The target was a bacterial SpoVT-AbrB domain-containing protein. Its binding site lay along a mostly helical stretch toward the C-terminus of the sequence used, where leucines and other hydrophobic side chains sit among charged ones.

Target sequence: MSKFVSPTVRGQVTIPTDVRKKLQITPKTKFKVYVEDNKVVFEPVSTIDLLLRDLENEARAKGYTREELEKEIDTVREKLMNELY

The starting design was a helical minibinder of 72 residues: HSSVNSMAQLIVILRKMRGAGPNVQKVVRLLREIIRNADDPELKKLARKALRVAREKFGIPPTAEEAAEEEQ

Modelled complex:
Amino acid sequence: MSKFVSPTVRGQVTIPTDVRKKLQITPKTKFKVYVEDNKVVFEPVSTIDLLLRDLENEARAKGYTREELEKEIDTVREKLMNELY
Amino acid sequence: HSSVNSMAQLIVILRKMRGAGPNVQKVVRLLREIIRNADDPELKKLARKALRVAREKFGIPPTAEEAAEEEQ
């Protein structure tokens, strides 16, 4: 079921109530917003991913390079996969 | 597979943190909620692993339920 909404001059839109109920959207929900095939997409971000961002923002001044983090993450990911199977 | 990737990221980042600040406390609470309430047994196994890493890193004592589960 589709609804028609119009943005304000500043680009604000109201997400219709039935859409908010279906996707369990609340004022605390955060979205990634991007264009796909000439559509504006609002994609909810998972709670775990939001917490990961907050934890990374707490990262210490002793700089970890992106490469070092990704290498360690790959190692841990392989260990977790092996433990599951 | 995205659950494994998210939990791996979480474990690596937890190991690099200096202290159990408010965001670590939120993570511990979320992991405990997952272990209690999720239907997916693989997600629960991952959450238990990440929770153990956080508890050991920051000296957070396990609940009696968590301690019993780890003995199995």
């Amino acid at each position: 079921m589709s609804k028609f909404v119009s943005p304000t001059v500043r680009g604000q839109v109201t997400i219709p109530t039935d859409v908010r109920k279906k996707l369990q959207i609340t004022p605390k929900t955060k979205f990634k917003v991007y264009v796909e095939d000439n559509k504006v997409v609002f994609e909810p971000v998972s709670t775990i991913d939001l917490l990961l961002r907050d934890l990374e923002n707490e990262a210490r001044a002793k700089g970890y390079t992106r490469e070092e983090l990704e290498k360690e993450i790959d190692t841990v990911r392989e260990k977790l996969m092996n433990e599951l199977y | 597979h995205s659950s494994v990737n998210s939990m791996a990221q979480l474990i690596v980042i937890l190991r690099k943190m200096r202290g159990a600040g408010p965001n670590v406390q939120k993570v511990v609470r979320l992991l405990r909620e997952i272990i209690r309430n999720a239907d997916d047994p693989e997600l629960k196994k991952l959450a238990r692993k990440a929770l153990r890493v956080a508890r050991e890193k920051f000296g957070i004592p396990p609940t009696a339920e968590e301690a019993a589960e780890e003995e199995q």

All structures and effects on binding described here came from computational prediction, not from laboratory measurement. Mutations were always in the binder, and each design was built on and compared with the best so far, called the reference.

The first design carried Arg18Glu, in the loop after helix 1, where the arginine had no lasting contact with the target. The predicted interaction benefited, and this became the reference. Glu18 only grazed target Lys62, but replacing a positive charge with a negative one near that lysine probably made the approach more favorable.

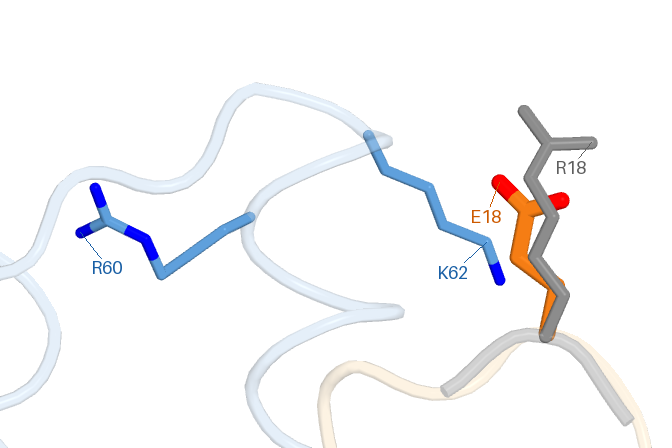
Arg18Glu beside target Arg60 and Lys62, with the old side chain in gray, the new one in orange and target residues in blue. Only one of the repeated predictions is pictured each time, with dashes for its possible hydrogen bonds; a bond that most other predictions lack is treated as absent in the text.

Asp40Ser changed another loop residue without a regular partner on the target. It was expected to leave the complex about as strong, and was not kept. The serine was equally unengaged. Nearby, binder Lys45 gained a hydrogen bond to the backbone of target Glu83, while binder Glu42 lost one to target Tyr85.

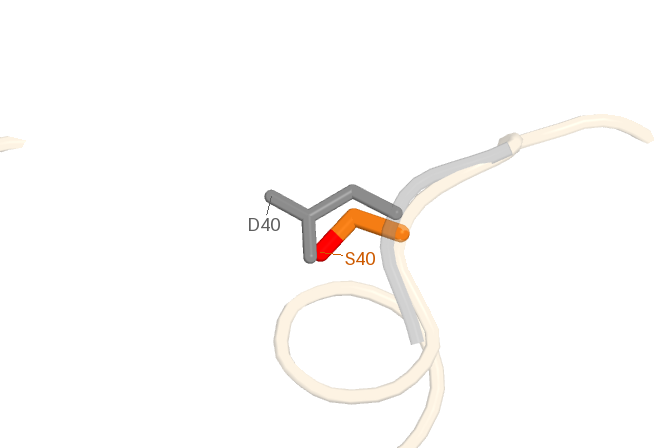
Asp40Ser, with no target residue near enough to draw.

In helix 1, Arg15Lys replaced an arginine that just brushed target Val76. Predicted affinity stayed level, and the reference stood. The lysine made no persistent contact, suggesting that the arginine's light touch had contributed little.

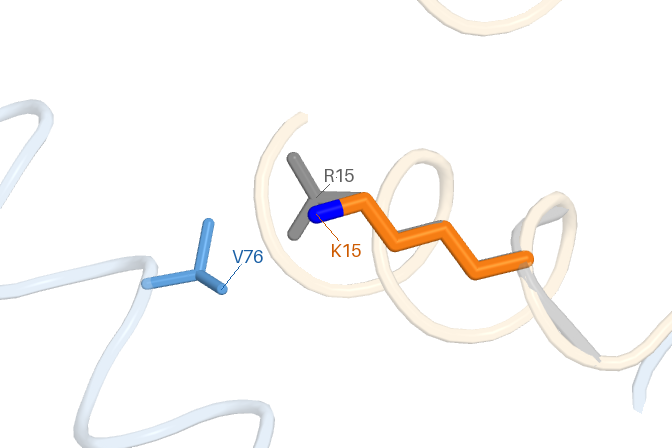
Arg15Lys with target Val76.

Lys49Arg altered a helix 3 residue that lay against target Leu80 and formed a salt bridge with target Glu83. This sequence was predicted to bind about as tightly, so lysine stayed. Arginine preserved the bridge, but lost the Leu80 contact and brought its charge close to the target's positive Lys79.

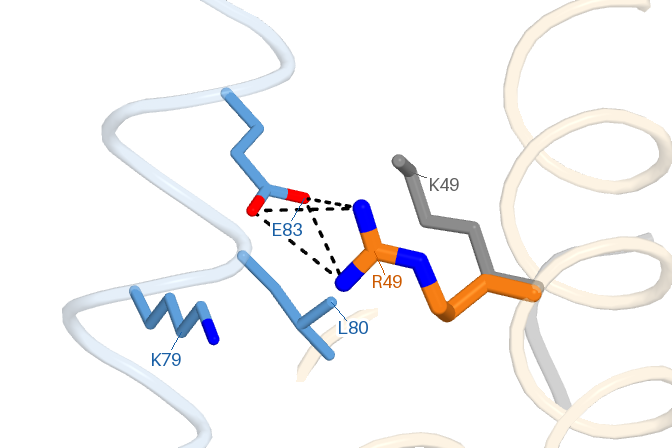
Lys49Arg with target Lys79, Leu80 and Glu83.

His1Trp and Ile13Val came together. The terminal histidine had rested on target Met81 and Tyr85, and the helix 1 isoleucine on target Leu55 and Glu56. Modelled binding remained comparable, and neither was carried forward. Trp1 found no settled contact and Val13 kept only Leu55, so the lost contacts were perhaps minor, or offset by new packing between binder Lys49 and target Glu83.

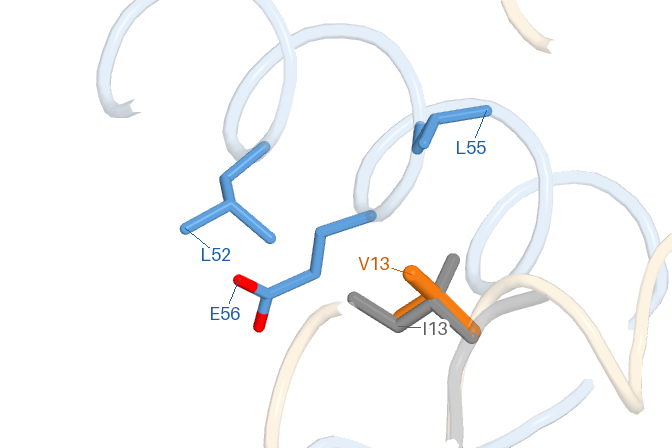
Ile13Val with target Leu52, Leu55 and Glu56.

Val4Leu and Gln9Lys both fell in helix 1, where the valine met target Arg77, Leu80 and Met81, and the glutamine met target Leu52 and Ile73. With both built in, the binder was computed to be much the same partner, and the reference held. Each new side chain touched the same residues as its predecessor, plausibly because leucine is also hydrophobic and lysine's methylenes can pack like glutamine's.

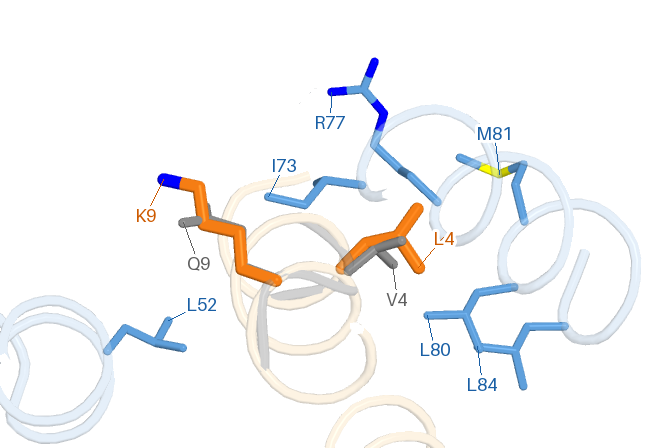
Val4Leu and Gln9Lys with target Leu52, Ile73, Arg77, Leu80, Met81 and Leu84.

In helix 2, Asn23Ala replaced a residue that leaned on target Leu55 and hydrogen-bonded to target Glu58. The predicted interaction suffered, so asparagine was retained. Alanine contacted target Asp54 and Leu55, but a methyl group cannot donate a hydrogen bond, and losing the one to Glu58 was the likely cost.

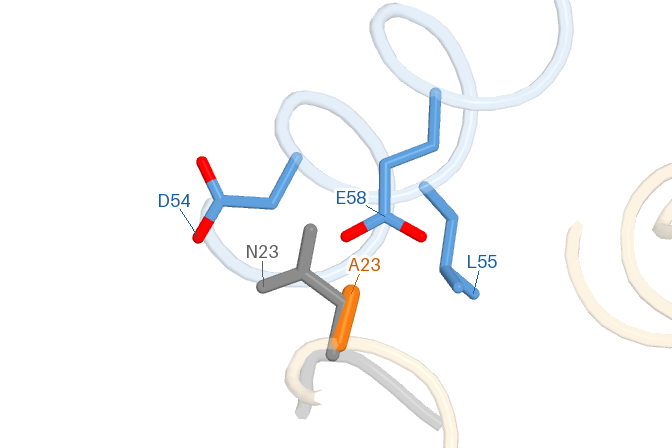
Asn23Ala with target Asp54, Leu55 and Glu58.

Glu42Gln changed a helix 3 glutamate that hydrogen-bonded to target Tyr85. The complex was expected to be about as stable, and the mutation was set aside. Glutamine also bonded to Tyr85, so the contact apparently did not need a charge.

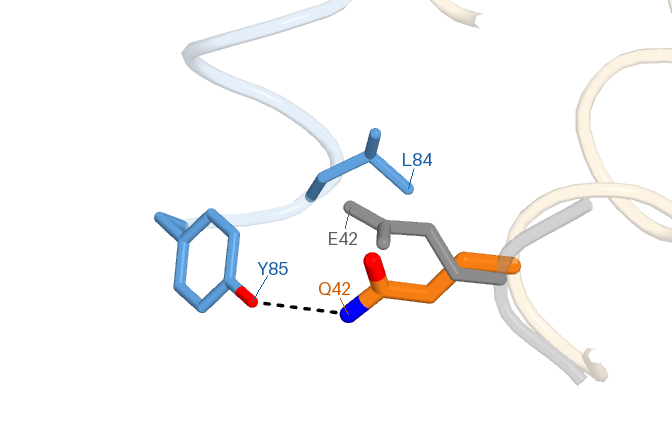
Glu42Gln with target Leu84 and Tyr85.

Val27Ile added a carbon to a helix 2 side chain seated against target Leu51 and Leu55. The result was a loss of predicted affinity, and the reference stood. Ile27 held only Leu55, while binder Ile13 lost target Glu56 and binder Met17 lost target Leu55 and Glu58. The extra bulk may have propped the neighboring surfaces apart.

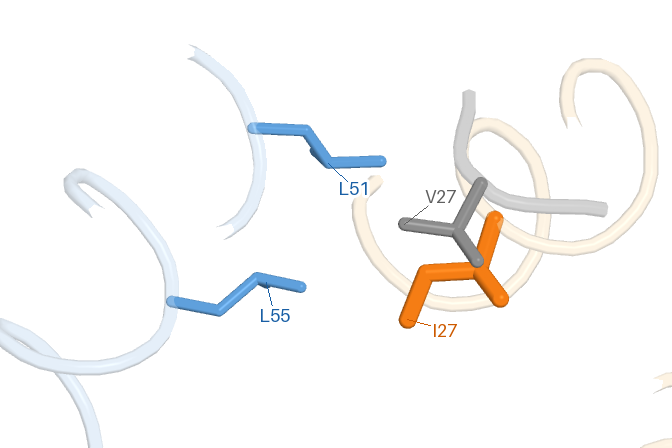
Val27Ile with target Leu51 and Leu55.

Val27Ala took two carbons from that same valine facing target Leu51 and Leu55. This sequence was predicted to bind more tightly and became the reference, with Glu18 retained. Alanine only skimmed the two leucines, and binder Leu30 lost target Leu51, but binder Asn23 now packed against target Glu58. Taken with the isoleucine result, this suggested that a small residue let helix 2 settle more comfortably.

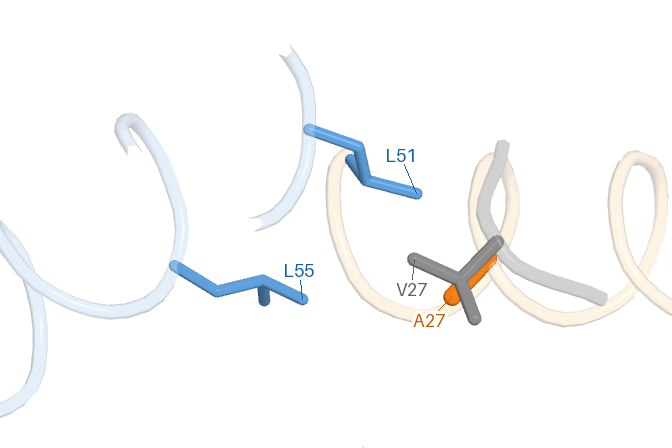
Val27Ala with target Leu51 and Leu55.

Asn23Val replaced the asparagine, which now lay against target Leu55 and Glu58 while still hydrogen-bonding to the latter. Modelled binding deteriorated, and the mutation was dropped. Valine touched target Asp54, Leu55 and Glu58, and binder Ala27 and Leu30 closed onto target Leu51. As with alanine, nonpolar packing seemed a poor substitute for the hydrogen bond.

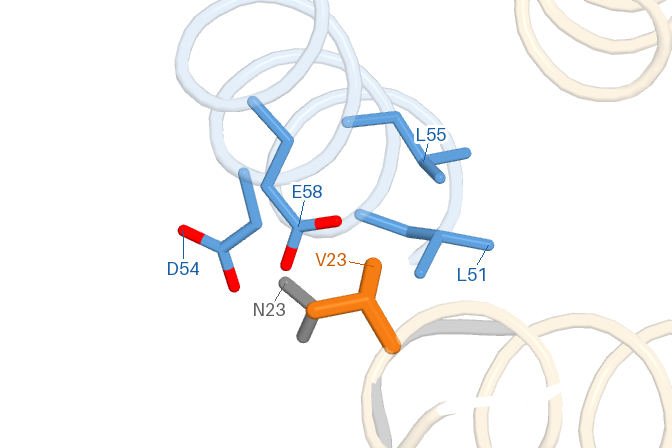
Asn23Val with target Leu51, Asp54, Leu55 and Glu58.

The next design paired Val4Ile with Glu42Gln. The valine had contacted target Arg77, Leu80 and Met81, while the glutamate both touched and hydrogen-bonded to target Tyr85. Together they made the binder neither a tighter nor a looser partner in the prediction, and neither was kept. Ile4 added target Leu84 to the valine's contacts, whereas Gln42 left Tyr85 and only brushed Leu84. The effects may have cancelled, or both been small.

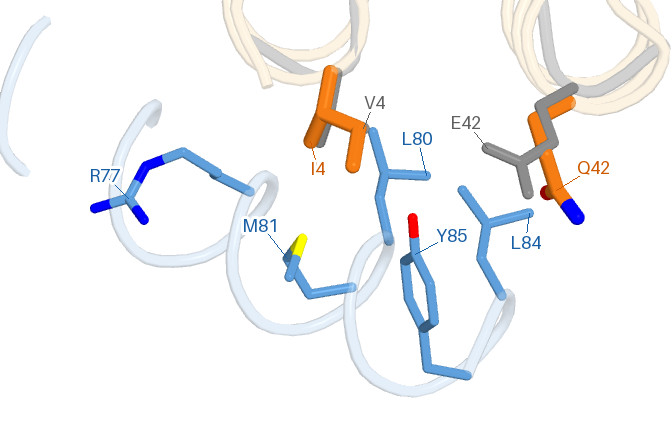
Val4Ile and Glu42Gln with target Arg77, Leu80, Met81, Leu84 and Tyr85.

Val24Ile, in helix 2, came with Ala68Glu, in helix 4. The valine had grazed target Leu55, and the alanine had no regular target contact. The predicted interaction suffered badly, and the reference held. The binder took a different pose, with neither new residue steadily engaging the target. The contacts did not explain so large a loss, and neither mutation could be blamed alone.

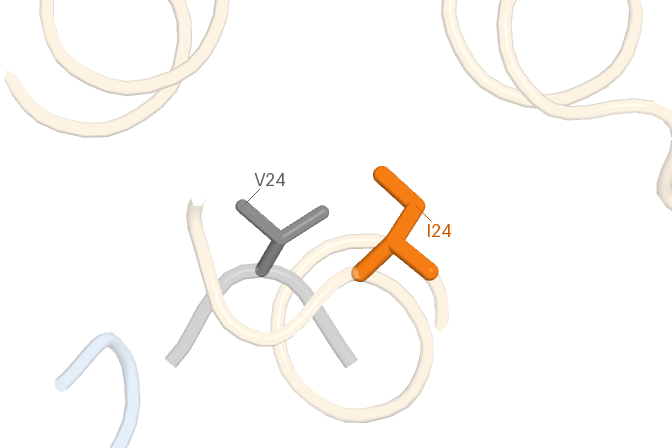
Val24Ile, with the old binder overlaid on the new pose and no target residue near enough to draw.

Val4Gln put an amide in place of the helix 1 valine lying against target Arg77, Leu80 and Met81. It was expected to weaken the complex greatly, and was not kept. The binder again sat differently, with Gln4 against target Tyr64 and Glu72 and making backbone-mediated hydrogen bonds with target Tyr64 and Glu68. Since designs with leucine or isoleucine here had held level, the original patch probably required a hydrophobic side chain.

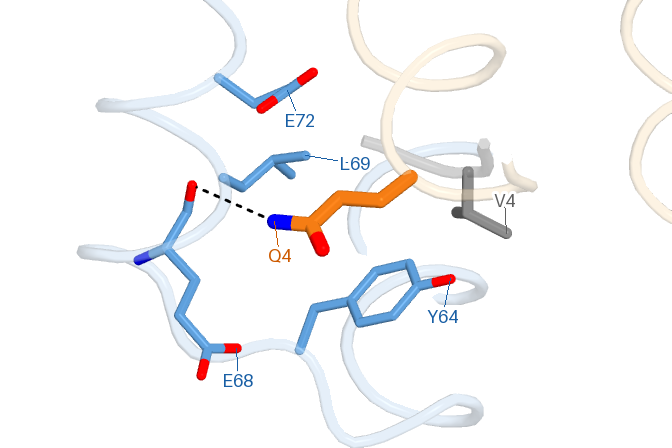
Val4Gln with target Tyr64, Glu68, Leu69 and Glu72, the old binder overlaid on the new pose.

Ile13Leu was combined with Glu18Asp. The helix 1 isoleucine had touched target Leu55 and Glu56, and the loop glutamate by now rested on target Lys62. Predicted affinity rose, and this became the reference. Leu13 kept both contacts and also reached target Leu52 and Leu69, while Asp18 formed a salt bridge with Lys62. Binder Lys49 regained target Leu80, though binder Ser6 lost its hydrogen bond to target Asp49. Fuller hydrophobic packing, the ion pair or both could have accounted for the gain.

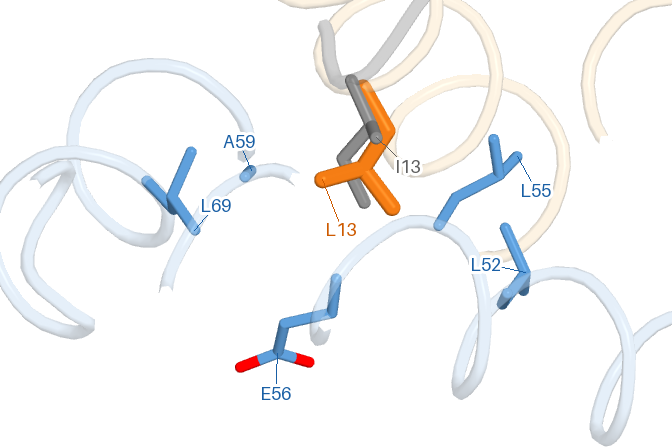
Ile13Leu with target Leu52, Leu55, Glu56, Ala59 and Leu69.

Lys49Arg was then made on this background, where the lysine again lay against target Leu80 and paired with target Glu83. The sequence was predicted to bind with similar tightness, so lysine remained. Arginine kept both contacts this time but again approached target Lys79, and seemingly offered nothing that lysine did not.

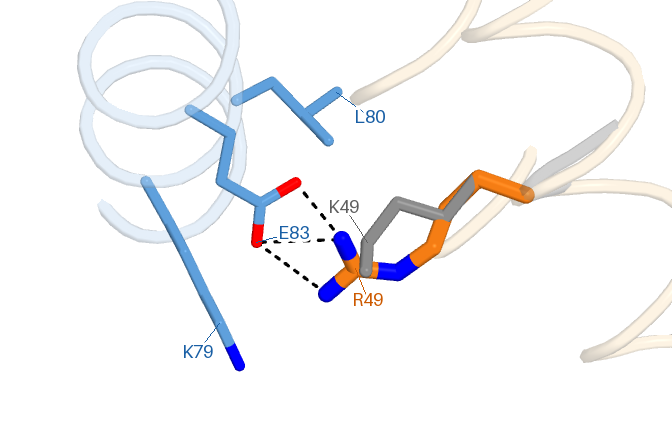
Lys49Arg with target Lys79, Leu80 and Glu83.

The best design overall differed from the start by Ile13Leu, Arg18Asp and Val27Ala. It was predicted to bind far better than the starting design, with a confidently modelled interface.

Its sequence: HSSVNSMAQLIVLLRKMDGAGPNVQKAVRLLREIIRNADDPELKKLARKALRVAREKFGIPPTAEEAAEEEQ

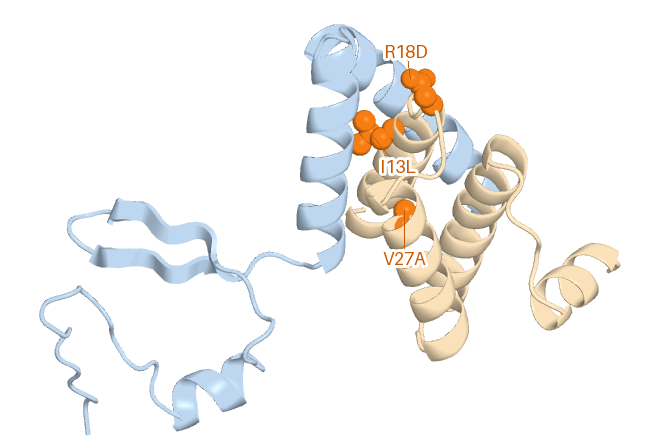
The whole final complex, with the target in pale blue, the binder in pale orange and side chains that differ from the start as orange spheres.

The predictions favored an interface carried by binder helix 1, with hydrophobic residues at positions 4, 8 and 10 to 13 covering the target from Leu52 and Leu55 across to Val76, Leu80 and Met81. Binder Met17, Leu30 and Leu46 extended that surface. Position 4 accepted valine, leucine or isoleucine, leucine reached furthest at 13, and position 27 did best with a small alanine. Around this core, the favored arrangement had an acid at 18 near target Lys62, asparagine at 23 bonding to target Glu58, and positive charges at 16 and 49 facing target Glu72 and Glu83. The predictions argued against polar glutamine at 4, nonpolar replacements at 23, added bulk at 27, and the combination of Val24Ile with Ala68Glu.